The target was an XRE family transcriptional regulator from Corynebacterium, possibly just one domain of it.

Target sequence: MTVNEKRGGDSVSYAVKVKREQMNELRRLTRKNETEMAKTIGVSRGTYRRAMEGENVSAAFIAGASLGFQVPFDSLFYTVETATKQAA

Starting nanobody, numbered sequentially along the chain: EVQLVESGGGLVQPGGSLRLSCAASGYTLSGLSMGWYRQAPGKGREFVAAILRDGYTIYADSVKGRFTISRDNSKNTVYLQMNSLRAEDTAVYYCAAALIRDPGLAYWGQGTQVTVSS

Folding the sequences together gives this model.
Amino acid sequence: MTVNEKRGGDSVSYAVKVKREQMNELRRLTRKNETEMAKTIGVSRGTYRRAMEGENVSAAFIAGASLGFQVPFDSLFYTVETATKQAA
Amino acid sequence: EVQLVESGGGLVQPGGSLRLSCAASGYTLSGLSMGWYRQAPGKGREFVAAILRDGYTIYADSVKGRFTISRDNSKNTVYLQMNSLRAEDTAVYYCAAALIRDPGLAYWGQGTQVTVSS
Repeated sequence: MTVNEKRGGDSVSYAVKVKREQMNELRRLTRKNETEMAKTIGVSRGTYRRAMEGENVSAAFIAGASLGFQVPFDSLFYTVETATKQAA
Repeated sequence: EVQLVESGGGLVQPGGSLRLSCAASGYTLSGLSMGWYRQAPGKGREFVAAILRDGYTIYADSVKGRFTISRDNSKNTVYLQMNSLRAEDTAVYYCAAALIRDPGLAYWGQGTQVTVSS
């Protein structure tokens, strides 16, 4: 999910990434493999794997994980600022 | 060496309650994610509940609303409060720690038997 924040005339974008260590911990705790994790979240295994490799995740991914595991955002995700000085 | 010892099981009627305990020796449980698991005869171990390092709790769908996991750091113990017990909850219950860096350090004790029978 990407959220734009107003800041005068500047565009600052935010993205969401998986806390990989915490997601792996949850996988081990629930005794799931990667396919079962993806199914619980409601995404393809490829989408899950790319998220675990550091790709930004969609709002659907976040909602699926939150509903499927019934955990708050901060348990499994963090935000990053995606705007850079080179983005001009 | 870490040892986890489950206790508190027993025979209970449907609708009854039990509180299981998971005590650690040789290691401090605070700051670890902990889980409860159960195994019925002839089946694999299934996930029941976990308490994450940040204190948040998760439950299998089959126990949500009936079971509560909690932690008491002063006693180095994790609990599973089981209410509204049903025959299908009959199993040996185990606890385990989710060690982030070394998957071989999570140990299972002998477990504690819970039998729900009229």

All structures and changes in binding described here came from prediction, not measurement.

Following S to H at position 33 and R to K at position 53, predicted binding to the target was reduced. In the starting binder, S33 in CDR1 hydrogen-bonded to target E25 and lay against L29, while R53 in CDR2 formed a salt bridge with E25. The mutant could not be placed reliably. Histidine is bulkier than serine and lysine offers fewer hydrogen bonds than arginine, so either could have been responsible.

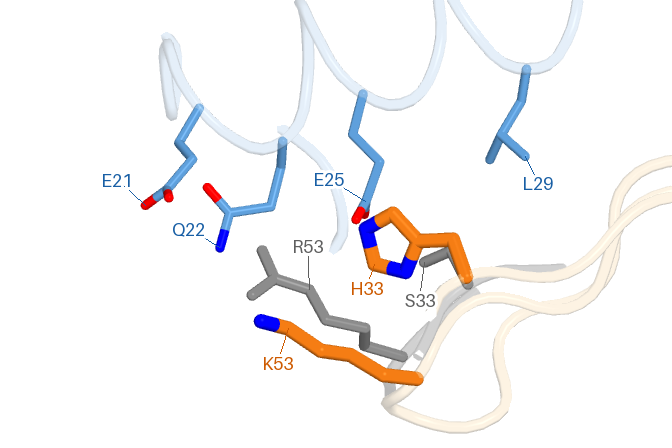
S to H at 33 and R to K at 53, overlaid on the earlier pose near E21, Q22, E25 and L29, with old side chains gray, new ones orange and target residues blue. In every panel, a dashed line is a polar contact in that particular model; the description keeps to bonds found in a majority of the models.

With G to N at position 35 and Y to F at position 56, modelled binding trailed that of the starting design. Binder G35 had grazed target L29, and Y56 in CDR2 had rested on target V71 and P72. No dependable pose emerged. Crowding near L29 was one possibility, but the loss of the tyrosine hydroxyl was not tested separately.

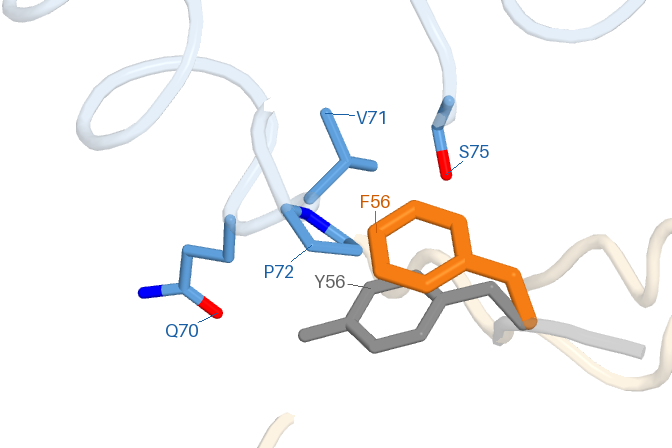
Y to F at 56, overlaid on the earlier pose near target Q70, V71, P72 and S75.

R to D at position 53 was predicted to impair binding, and left the binder's placement uncertain. Aspartate put a negative charge where arginine had paired with target E25, probably trading attraction for repulsion.

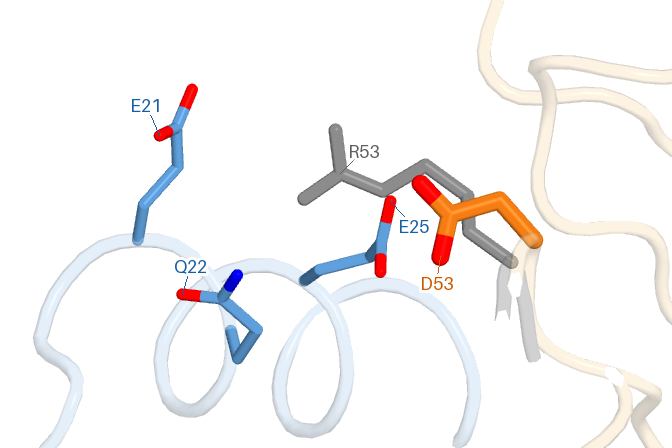
R to D at 53, overlaid on the earlier pose near target E21, Q22 and E25.

For the mutant with A to P at position 50 and I to L at position 100, predicted affinity declined. Binder A50 had sat against target L29, whereas I100 in CDR3 only brushed E21, E25 and R28. No convincing complex was found. Proline, lacking a backbone NH, may have distorted the strand entering CDR2, although the two edits could not be separated.

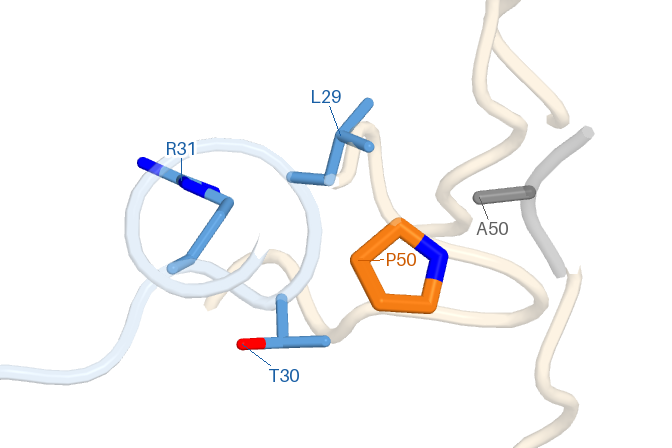
A to P at 50, overlaid on the earlier pose near target L29, T30 and R31.

Following S to M at position 33 alone, computed binding was reduced, with no reliable pose. Methionine gave up the hydroxyl that had bonded to target E25 and added length beside L29. Taken with the histidine mutant, this suggested little room at position 33.

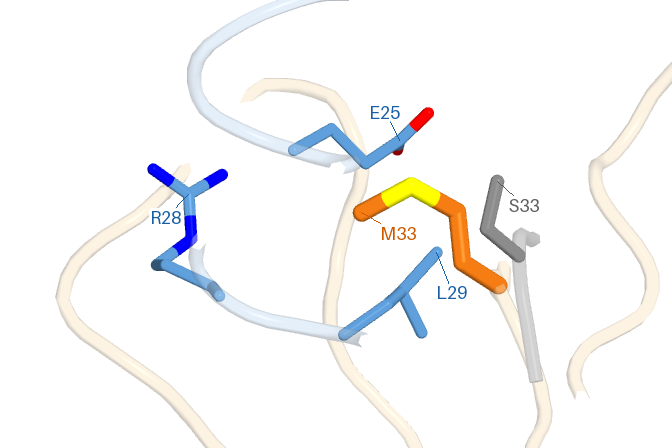
S to M at 33, overlaid on the earlier pose near target E25, R28 and L29.

With A to L at position 98, predicted binding surpassed that of the starting design. This CDR3 alanine had reached only target L29, but leucine also reached E25 and R28 on the same helix. It probably filled spare space against L29 and the hydrocarbon stems of those charged residues. This mutant became the running best.

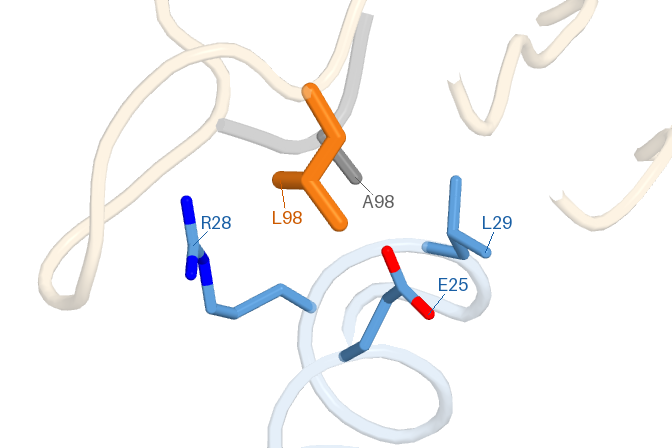
A to L at 98, with target E25, R28 and L29.

R to Y at position 53 was predicted to impair binding severely. The binder's arginine had both leaned on target E25 and formed a salt bridge with it; with tyrosine, the pose became uncertain. An aromatic ring can pack, but it cannot supply the positive charge that this site seemed to need.

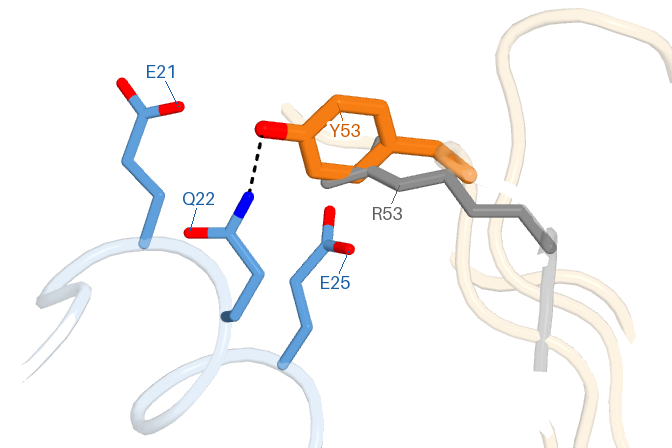
R to Y at 53, with target E21, Q22 and E25.

For the mutant with L to N at position 98 and D to S at position 102, modelled affinity declined sharply, and no trustworthy pose remained. Binder L98 had covered target E25, R28 and L29, while D102 had only skimmed R28. Replacing a well-packed leucine with a polar amide was the likelier cause, though losing a negative charge near R28 may also have mattered.

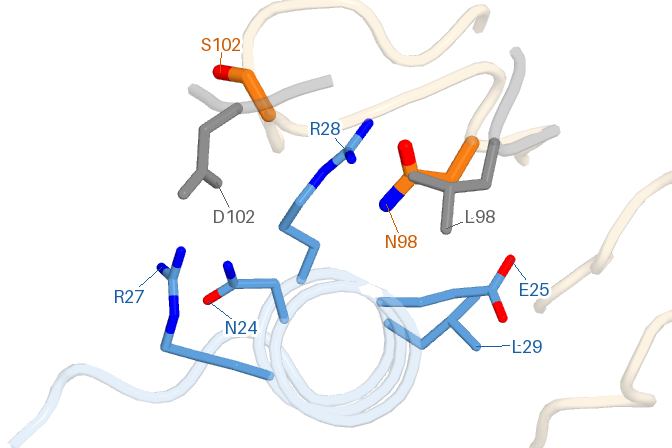
L to N at 98 and D to S at 102, overlaid on the earlier pose near target N24, E25, R27, R28 and L29.

Following S to G at position 33 and G to Y at position 104, predicted binding was enhanced. Glycine surrendered the hydrogen bond to target E25 and kept only slight contact with E25 and L29. In CDR3, Y104 grazed target R28, where glycine had made no lasting contact. Meanwhile, binder L52 gained packing against E25, and R53 gained a backbone hydrogen bond with it. Removing the serine may have let CDR2 settle closer, but neither edit was tested alone. Both were carried forward.

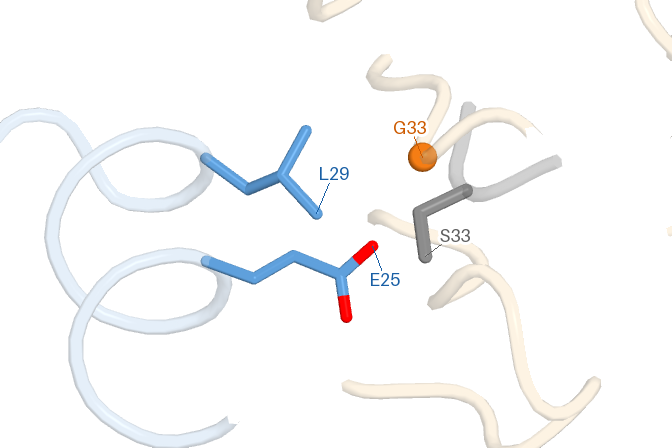
S to G at 33, with target E25 and L29.

With L to Q at position 105, computed binding trailed that of the running best. Both side chains made only marginal contact with target R28, but the binder's framework Y37 lost its packing against target L29. The CDR3 leucine may therefore have supported the neighbouring interface in a way that polar glutamine could not.

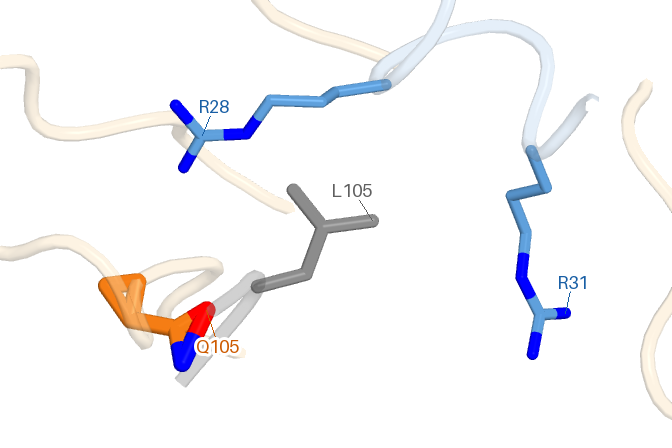
L to Q at 105, with target R28 and R31.

I to V at position 100 with P to L at position 103 was predicted to impair binding greatly, leaving no credible pose. Binder I100 had by then no persistent contact with the target, and P103 scarcely met target R28. Such sparse contacts did not explain so large a loss.

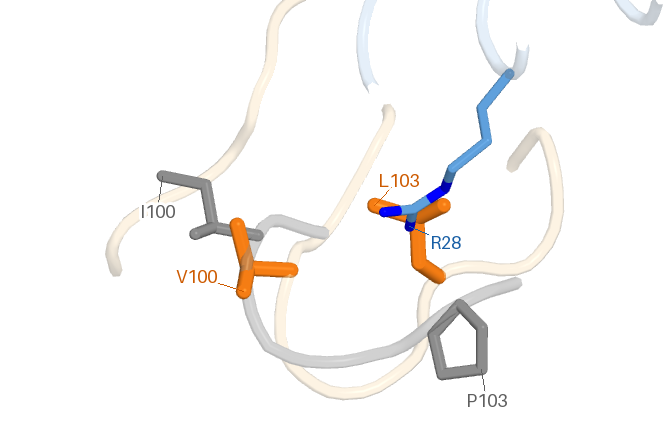
I to V at 100 and P to L at 103, overlaid on the earlier pose near target R28.

For the mutant with D to A at position 54 and P to N at position 103, predicted affinity improved greatly. In CDR2, alanine dropped the aspartate's faint contact with target S75. N103 went beyond proline's light touch, packing against target R28 and making a backbone hydrogen bond with it. Binder Y56 also gained contact with target S75, and L105 with R31. The firmer hold on R28 was a plausible contributor, but the credit belonged to the pair, which joined the running best.

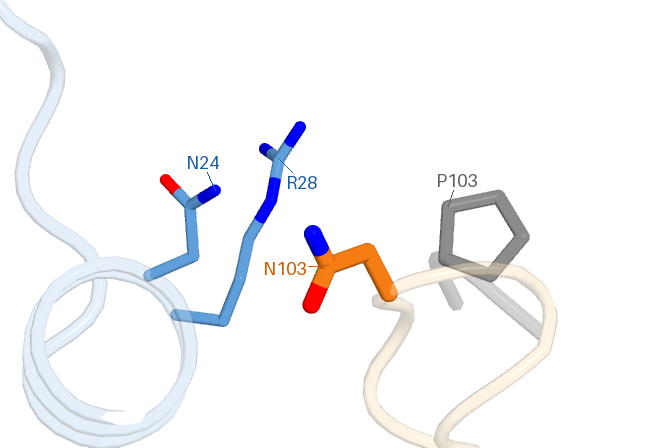
P to N at 103, with target N24 and R28.

Following Y to T at position 56 and I to V at position 58, modelled binding was enhanced. On the target, T56 lay against V71 and S75, where tyrosine had met P72 and S75. V58 kept isoleucine's contact with L26 but lost V71, and binder L52 newly reached L26. The smaller, branched side chains perhaps let CDR2 fit this largely nonpolar patch more closely. Both edits were kept.

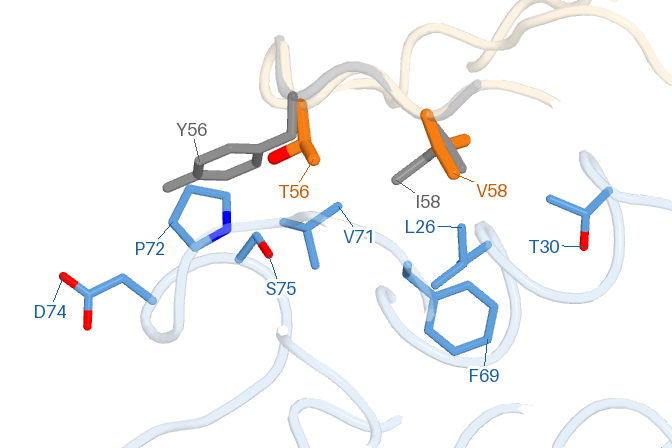
Y to T at 56 and I to V at 58, with target L26, T30, F69, V71, P72, D74 and S75.

With D to A at position 102, predicted binding resembled that of the running best. Neither side chain made sustained contact with the target, so the charge appeared dispensable at this stage. The edit was not carried forward.

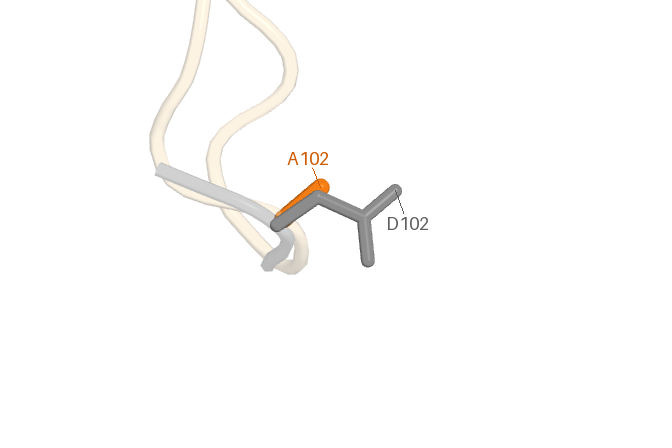
D to A at 102, with no target residue close enough to draw.

L to W at both positions 52 and 105 was predicted to impair binding severely. Binder L52 had nestled against target E25, L26 and L29, and L105 against R31. The mutant had no reliable placement, probably because one or both indole rings were too large for spaces that suited leucine.

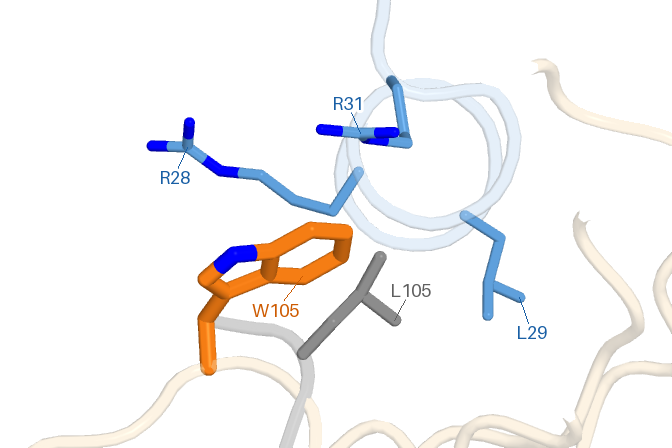
L to W at 105, overlaid on the earlier pose near target R28, L29 and R31.

For the mutant with G to K at position 31 and A to E at position 106, computed affinity held roughly steady. Binder position 31 in CDR1 stayed clear of the target. E106 formed a salt bridge with target R31 where alanine had made no stable contact, while binder Y104 gained packing on R28 and W108 on R31. However, binder R45 lost its backbone hydrogen bond to R31, and N103 lost both its hydrogen bond and its packing with R28. Gains and losses apparently cancelled, and neither edit was kept.

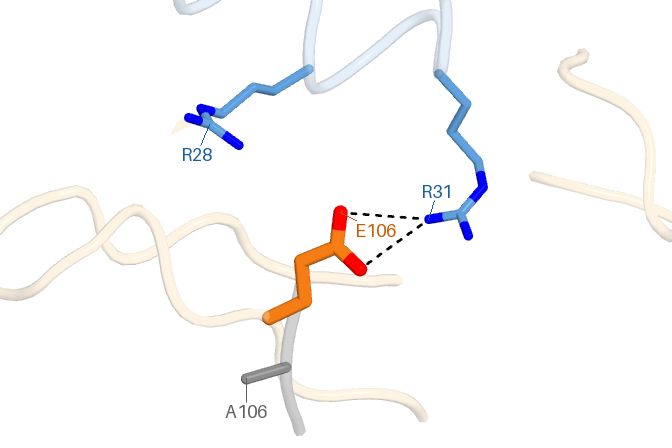
A to E at 106, with target R28 and R31.

The best design overall carried G33, A54, T56, V58, L98, N103 and Y104. It was predicted to bind far better than the start, with a confidently modelled interface.

Final design: EVQLVESGGGLVQPGGSLRLSCAASGYTLSGLGMGWYRQAPGKGREFVAAILRAGTTVYADSVKGRFTISRDNSKNTVYLQMNSLRAEDTAVYYCAALLIRDNYLAYWGQGTQVTVSS

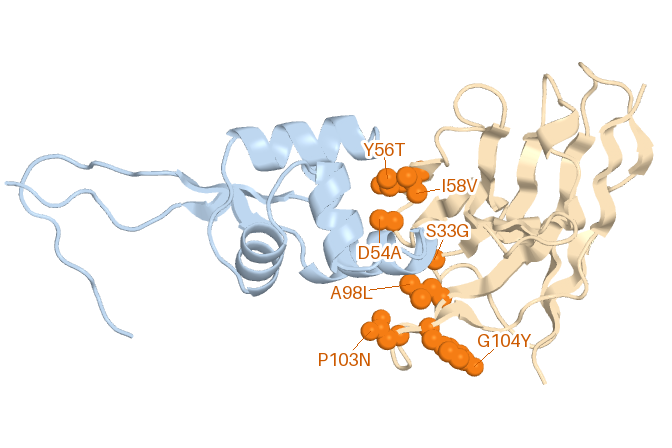
The whole final complex, with the target pale blue, the binder pale orange and side chains that differ from the start as orange spheres.

Overall, the predictions favored a binder that enclosed target L29 with nonpolar surface from Y37, F47, A50, L52 and L98, with Y37 also hydrogen-bonding to its backbone. They favored arginine at binder position 53, paired with target E21 and E25, and N103 against target R28. Target R31 was held by binder Y37, L105 and the backbone of R45. Compact T56 and V58 suited the patch formed by target L26, V71 and S75, with binder K64 resting on target Q70.

The predictions disfavored replacing R53, adding bulk at position 33 and putting glutamine at 105. Paired edits also cautioned, less conclusively, against asparagine at 35 or 98, proline at 50, leucine at 103 and tryptophan at 52 or 105. An extra salt bridge brought no predicted benefit when existing contacts were lost along with it.